The target is an acylphosphatase from Bacillota.

Target sequence: MKTYKLLARGRVQGVGFRYTCTSLAKKVNVFGSVKNLANGDVEIILQGEGNNREEFITQIKNNQVNSAAQVESLEVIDTYDAQEMNDFQIRY

Starting antibody Fv, numbered sequentially along each chain: VH: QVQLVQSGAELKKPGSSVKVSCKASGYTFTSSVMNWVKQAPGQGLEWIGRISPYNGNTHYNQDFKDKATLTVDKSTNTAYMELSSLRSEDTAVYYCAREGVLYLADWGQGTLVTVSS VL: DIQMTQSPSTLSASVGDRVTITCKASENIYNDLSWYQQKPGKAPKLLIYGASTLQTGVPSRFSGSGSGTDFTLTISSLQPDDFATYYCGQSYNLSTTFGQGTKVEVK

A model of the two together, with the target as the first chain:
Amino acid sequence: MKTYKLLARGRVQGVGFRYTCTSLAKKVNVFGSVKNLANGDVEIILQGEGNNREEFITQIKNNQVNSAAQVESLEVIDTYDAQEMNDFQIRY
Amino acid sequence: QVQLVQSGAELKKPGSSVKVSCKASGYTFTSSVMNWVKQAPGQGLEWIGRISPYNGNTHYNQDFKDKATLTVDKSTNTAYMELSSLRSEDTAVYYCAREGVLYLADWGQGTLVTVSS
Amino acid sequence: DIQMTQSPSTLSASVGDRVTITCKASENIYNDLSWYQQKPGKAPKLLIYGASTLQTGVPSRFSGSGSGTDFTLTISSLQPDDFATYYCGQSYNLSTTFGQGTKVEVK
Repeated sequence: MKTYKLLARGRVQGVGFRYTCTSLAKKVNVFGSVKNLANGDVEIILQGEGNNREEFITQIKNNQVNSAAQVESLEVIDTYDAQEMNDFQIRY
Repeated sequence: QVQLVQSGAELKKPGSSVKVSCKASGYTFTSSVMNWVKQAPGQGLEWIGRISPYNGNTHYNQDFKDKATLTVDKSTNTAYMELSSLRSEDTAVYYCAREGVLYLADWGQGTLVTVSS
Repeated sequence: DIQMTQSPSTLSASVGDRVTITCKASENIYNDLSWYQQKPGKAPKLLIYGASTLQTGVPSRFSGSGSGTDFTLTISSLQPDDFATYYCGQSYNLSTTFGQGTKVEVK
């Protein structure tokens, strides 16, 4: 299944951003995971149909949940084939 | 501004190879996947493959996996495509294109490769 | 691979005409379809992504519609700057594929 690796940069750690991603993923029906990186960035693994992926990416990229987070960029850093996922989890 | 600047036109003999460059500026080079596209004279667009500058992962169109080799140099923000064993049907304009989210948003100006005896 | 079929291959039109170009995918690609414009000697230019979203700076006379397998690019009132070749492209799977192109030329 085509899988997107996204990199979120900005004020994205320590502000509930990973939990925001899990809630949004459930709402728009996408799957994957979210993980804090040591450099302060957040890695998102994303699978889903095009409409649902677009909605997830748009809301995250545009800070539409009015949270303490401030996403300055959200970029696709890789795409690859992976096993189909059926949930969206925080990874450590 | 995002810019992709490609190397100049090449005139090559059959059996030789060519390496086309695509120098990126105006964004973080490792934050976007780079694609390569062929357009033969008077023809449409044909996808060659893609490379992630972040980790070096490649994916090729099956028709090009024995023809093209994609690499990156992170120190110069440059993507490369090498074409081997050139034949007359390899005559084309070759584009690099940066993959935005869901689409190819930014394109290089194209590099004409002409293969003639 | 997902095959993209454009129709028509060539279209003759006059300034002011409504132009409709179709693109059909061989399997469901949801809304993972983009439209590109290319003029001779120039790189393709993104017009529409996500089937219907206009790229910044693209005139509002361009519109896209469709989902699943059937997609349409419409130019509501053709302008002199719009004589070009148009391509659809899918990004649903890793193997990006394009339609064969539609040349819009002066009648």

Every structure and every effect on binding described here is computed, not measured.

Trial 1: With the starting design as the reference, what do heavy T28->N, Y54->M and N57->E do together with light D32->S?

Result: The modelled interaction gets much weaker, and the variant cannot be placed reliably. In the reference, heavy Y54 rests on target I77, heavy N57 hydrogen-bonds to target D78, and light D32 forms a salt bridge with target R53. Putting an acid beside that D78 and removing one beside R53 may both hurt.

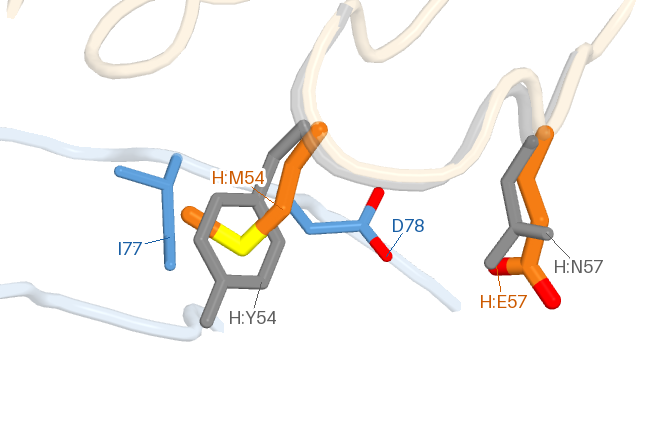
Heavy Y54->M and N57->E laid onto the reference pose by target I77 and D78, with old side chains gray, new ones orange and target residues blue. In every panel, a dashed line is a polar contact in that particular model; the discussion ignores those that don't recur across predictions.

Trial 2: How does heavy S52->A fare with light N31->Q, N93->D and L94->N?

Result: The set is predicted to be harmful. Alanine lacks the hydroxyl that links heavy S52 to the backbone of target I77. Light Q31 still bonds to target N51, but not to its backbone, while light D93 keeps its backbone bond to target K2. Polar light N94 gives up leucine's packing against target K2 and T79.

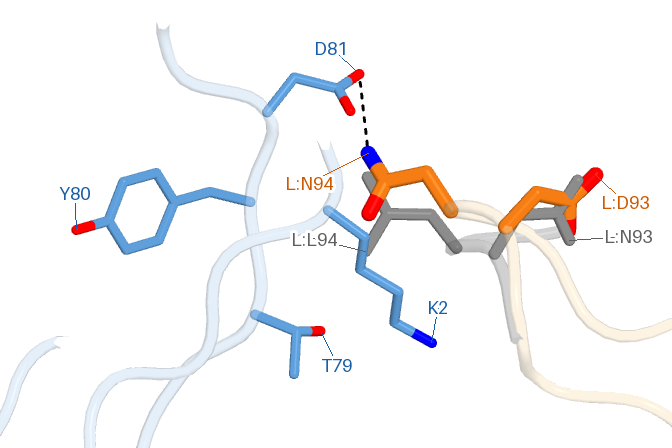
Light L94->N and N93->D beside target K2, T79, Y80 and D81.

Trial 3: What comes of heavy V33->I in CDR-H1 and light Y92->R in CDR-L3?

Result: The modelled interaction gets stronger, and this variant becomes the reference. The longer heavy I33 reaches target V76 as well as D78. Where tyrosine only grazed target K2, light R92 bonds to it backbone to backbone, lies against target M1 and forms a salt bridge with target E84. Either swap could account for the gain.

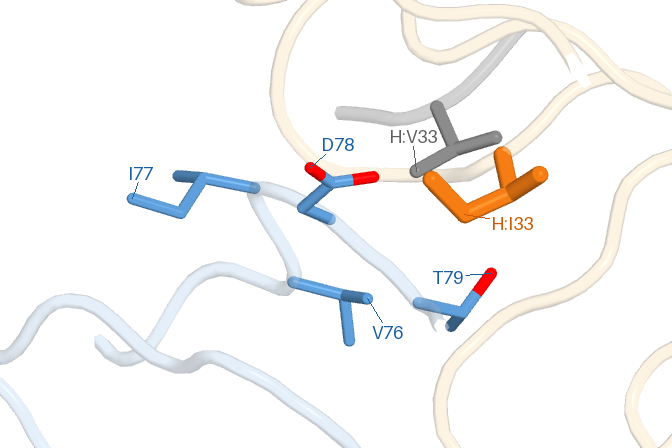
Heavy V33->I beside target V76, I77, D78 and T79.

Trial 4: What happens with heavy Y54->L in CDR-H2 and heavy L102->T in CDR-H3?

Result: The pair is predicted to be very harmful, leaving no dependable pose. Heavy Y54 covers target L7 and I77 in the reference, and heavy L102 leans on target helix residues R53 and E54. The smaller replacements may leave these surfaces poorly covered.

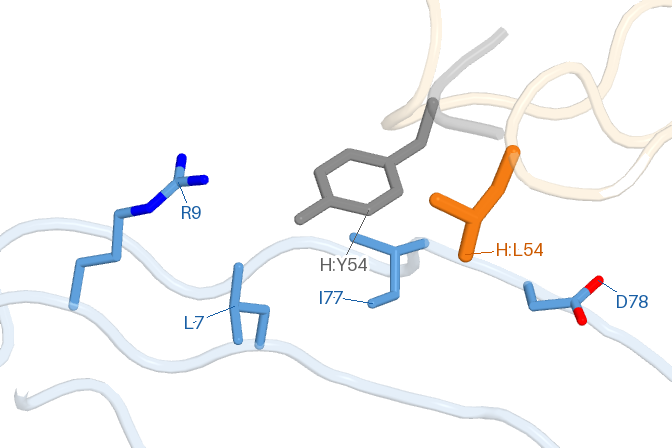
Heavy Y54->L near target L7, R9, I77 and D78.

Trial 5: What about heavy S52->H with light N31->Y, D32->S and R92->Y?

Result: The modelled interaction gets far weaker, and the binding geometry is uncertain. The swaps remove the charges that pair light D32 with target R53 and light R92 with target E84. Rings may also fit badly where the small heavy S52 and light N31 bond to the target backbone, at I77 and G50 respectively.

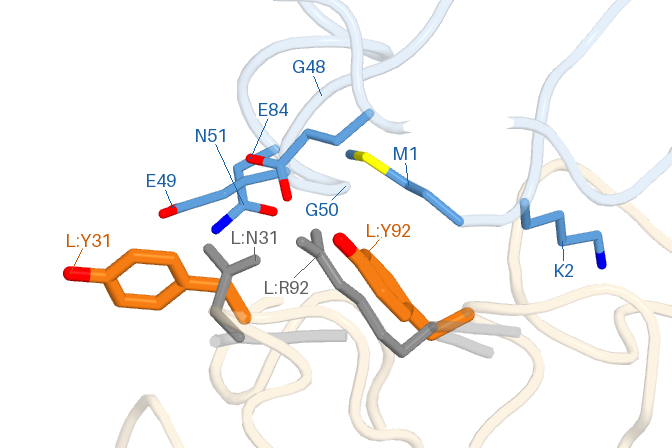
Light R92->Y and N31->Y overlaid on the reference pose near target M1, K2, E49, G50 and E84.

Trial 6: What is the effect of light N31->K and D32->Q, neighbours in CDR-L1?

Result: Together they are predicted to be very harmful, and no clear pose emerges. Both original residues hydrogen-bond to the backbone of target G50, and light D32 also pairs with target R53. Longer side chains may not suit this close approach, and neutral glutamine cannot make the salt bridge.

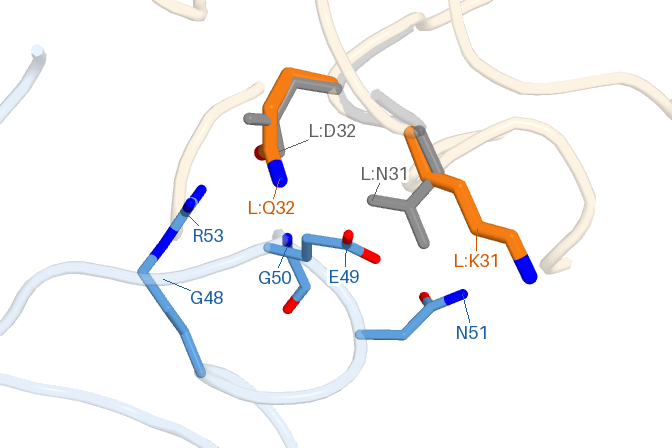
Light D32->Q and N31->K laid onto the reference pose by target E49, G50, N51 and R53.

Trial 7: How do heavy T28->V, N55->T and N57->W combine with light D32->E?

Result: The modelled interaction gets much weaker, with no trustworthy placement. Heavy N55 and N57 both hydrogen-bond to target D78, an arrangement that threonine and bulky tryptophan may not reproduce. Light E32 keeps the charge that suits target R53 but adds length, and its own effect cannot be separated out.

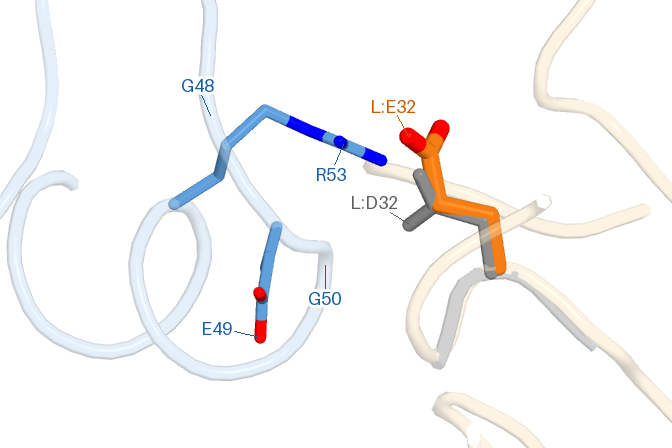
Light D32->E overlaid on the reference pose near target G48, E49, G50 and R53.

Trial 8: What follows from heavy R50->W, S52->N and N55->S, plus light Y30->R?

Result: These swaps are predicted to be very harmful, and the pose is unresolved. In the reference, heavy R50 forms a salt bridge with target D78 and a hydrogen bond with target T79, while heavy S52 and N55 bond to the same strand. Disturbing this network is a likely cost, though light Y30, which lies against target E49, is lost too.

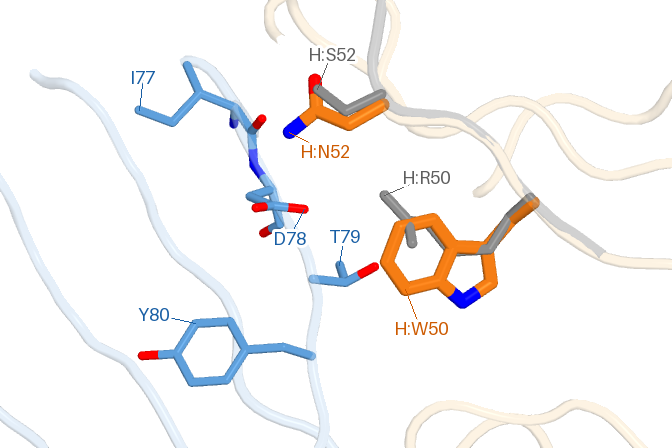
Heavy R50->W and S52->N laid onto the reference pose along target I77 to Y80.

Trial 9: What does heavy Y54->W do alongside light G50->Y, T53->D and N93->L?

Result: A far weaker modelled interaction follows, without a reliable pose. Tryptophan may be too large for the place of heavy Y54 on target L7 and I77. Light G50 bonds to target N51 through its backbone, so a ring there could crowd the target helix. Light T53 and N93 have little contact to lose.

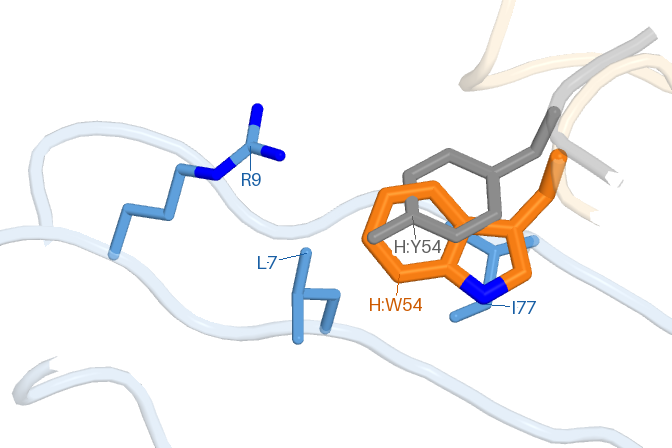
Heavy Y54->W beside target L7, R9 and I77.

Trial 10: How do heavy I33->V, V101->I and A105->E fare with light T53->N?

Result: The set is predicted to be helpful and becomes the reference, keeping light R92 and returning heavy 33 to valine. In CDR-L2, light N53 gains a hydrogen bond to target E54, though light Y49 loses its own. Heavy I101 stays against target I57, heavy 33 and 101 both let go of target V76, and heavy E105 makes no lasting contact. Elsewhere, heavy S31 gains a bond to target R9, and light N31 to the backbone of target N51. The new polar contacts may explain the gain, but no single swap can be credited.

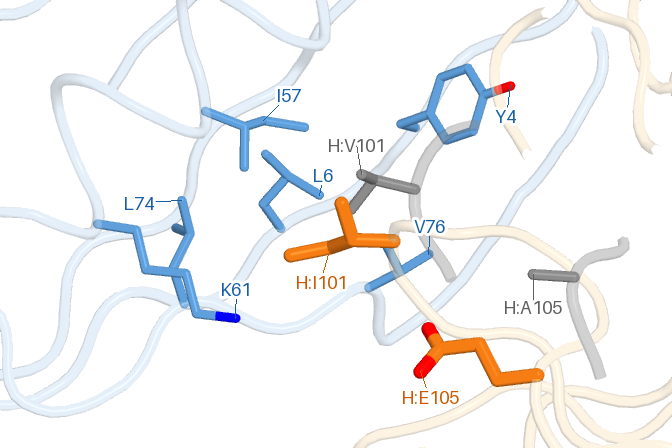
Heavy V101->I and A105->E, shown with target I57, K61, L74 and V76.

Trial 11: What happens when heavy V33->M joins light Y30->K, N31->G and N53->R?

Result: The modelled interaction gets much weaker. Heavy M33 spreads over target V76, D78 and T79, and light R53 forms a salt bridge with target E54. However, the pose shifts, heavy R50 loses its salt bridge to target D78, light G31 drops the bonds to target N51, and light K30 scarcely reaches target E49. The new contacts apparently cannot repay these losses.

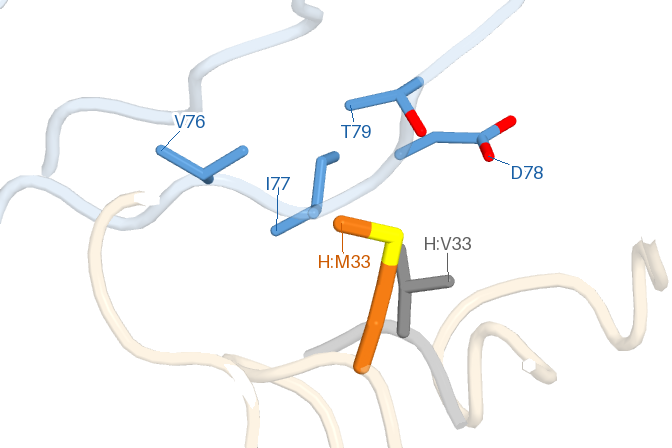
Heavy V33->M against target V76, I77, D78 and T79.

Trial 12: What about heavy S32->I, Y54->L and G100->F with light L94->D?

Result: This combination is predicted to be very harmful and yields no settled pose. Light L94 rests on target T79, Y80 and D81, so aspartate would bring like charges together. Heavy S32 and G100 just brush target V76 and may lack room for bulk, while heavy 54 loses the ring that covers target I77.

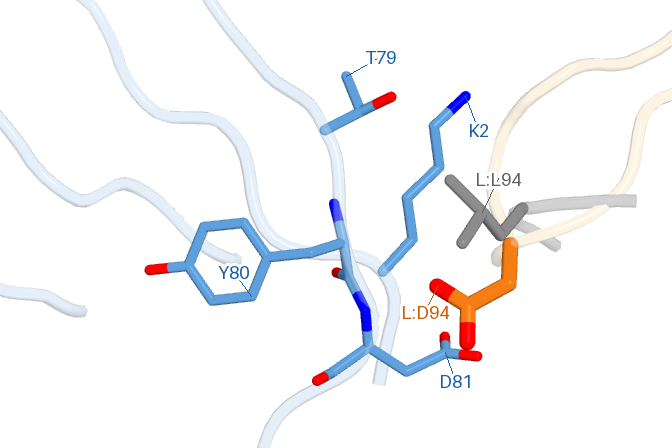
Light L94->D overlaid on the reference pose by target K2, T79, Y80 and D81.

Trial 13: What do heavy G100->N in CDR-H3 and light S91->D in CDR-L3 change?

Result: They make the modelled interaction much weaker. An acid near target K2 might seem attractive, yet light D91 hardly meets it and loses the backbone hydrogen bond that serine made. Heavy N100 finds no steady partner, and heavy S31 loses its bond to target R9. These changes do not fully explain so large a drop.

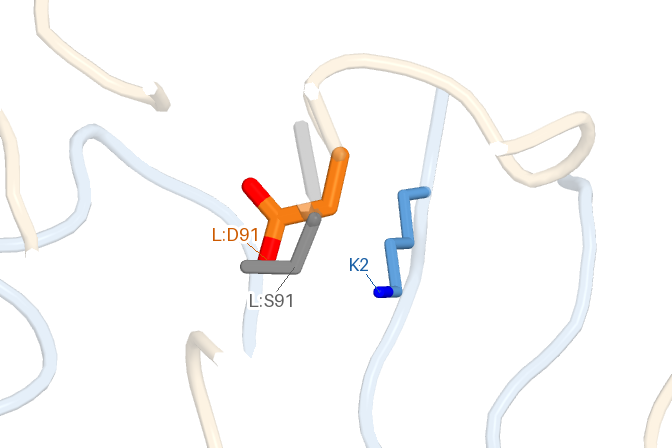
Light S91->D beside target K2.

Trial 14: How do heavy Y54->S, I101->L and Y103->I work out with light R92->T?

Result: The swaps are predicted to be very harmful, and the antibody's position is uncertain. Serine probably cannot cover target I77 as heavy Y54 does, and heavy L101 changes the shape offered to target I57. Heavy Y103 only skims target K2. In this reference light R92 sits near the like-charged target R53, but any relief from removing it appears outweighed.

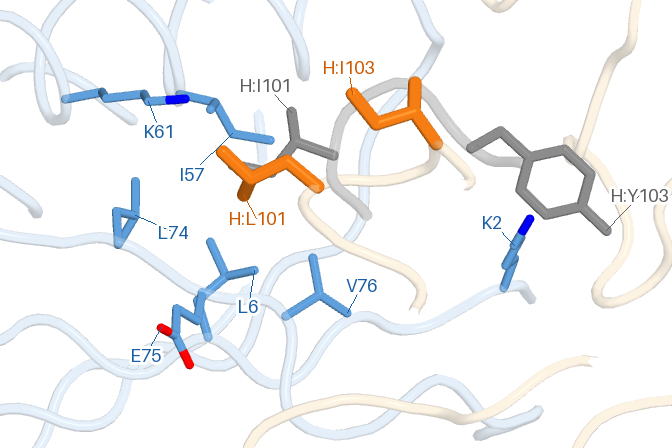
Heavy I101->L and Y103->I with target K2, I57, K61 and V76.

Trial 15: What comes of heavy S31->R with light S91->A, R92->A and L94->I?

Result: The modelled interaction gets weaker, so the reference stays. Heavy R31 forms a salt bridge with target E75, but trades a hydrogen bond to target R9 for likely repulsion. Light A91 keeps the backbone bond to target K2, and light A92 removes the positive charge near target R53. Light I94 loses target D81, however, and heavy E99 loses its salt bridge to target K2.

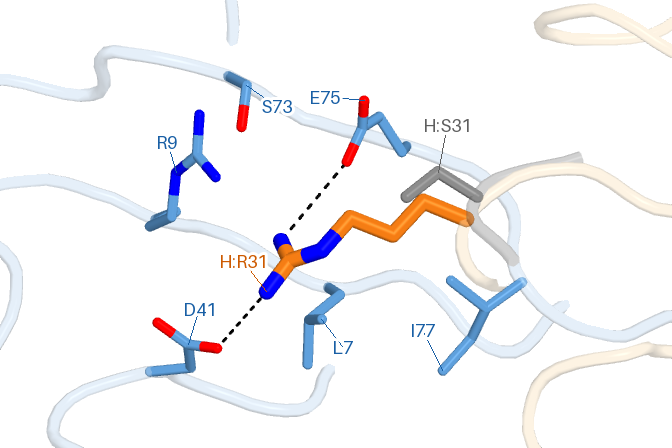
Heavy S31->R near target R9, E75 and I77.

The best design overall comes from trial 10. It carries heavy V101->I and A105->E with light T53->N and Y92->R, and its modelled interaction is much stronger than that of the starting design.

Final sequence: VH: QVQLVQSGAELKKPGSSVKVSCKASGYTFTSSVMNWVKQAPGQGLEWIGRISPYNGNTHYNQDFKDKATLTVDKSTNTAYMELSSLRSEDTAVYYCAREGILYLEDWGQGTLVTVSS VL: DIQMTQSPSTLSASVGDRVTITCKASENIYNDLSWYQQKPGKAPKLLIYGASNLQTGVPSRFSGSGSGTDFTLTISSLQPDDFATYYCGQSRNLSTTFGQGTKVEVK

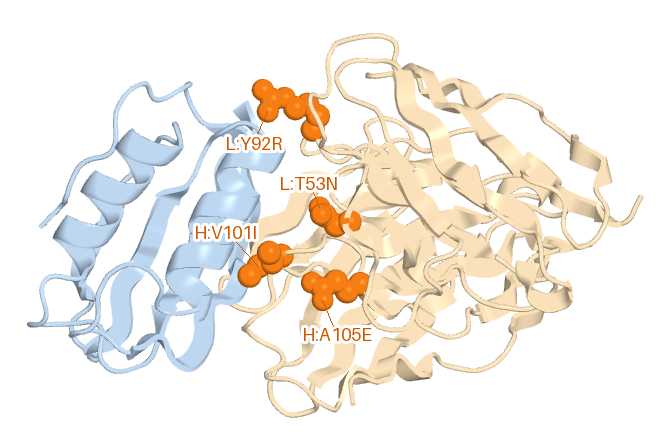
The whole final complex, with the target pale blue, the binder pale orange and side chains that differ from the start as orange spheres.

What does this target want from a binder?

Swaps come in groups here, so preferences at single positions are inferences. Along the target strand from E75 to D81, the predictions favor positive heavy R50 and the amides of heavy N55 and N57 around target D78, with small hydroxyl side chains at heavy 31 and 52. Packing comes from heavy V33, the ring of heavy Y54 and hydrophobic light L94.

At the target helix and the loop before it, they favor light Y30 on target E49, light N31 at target N51, acidic light D32 opposite target R53, a hydrogen-bond donor such as light N53 for target E54, and a branched hydrophobic residue at heavy 101 on target I57. Target K2 is held by acidic heavy E99 and the backbone of light 91.

The predictions disfavor every set that replaces heavy S52 or Y54, or light N31, D32 or L94. They also suggest avoiding acids beside target D78 or D81, positive charge beside target R9, larger residues at heavy G100 or light G50, and new contacts gained at the expense of the existing hydrogen-bond network.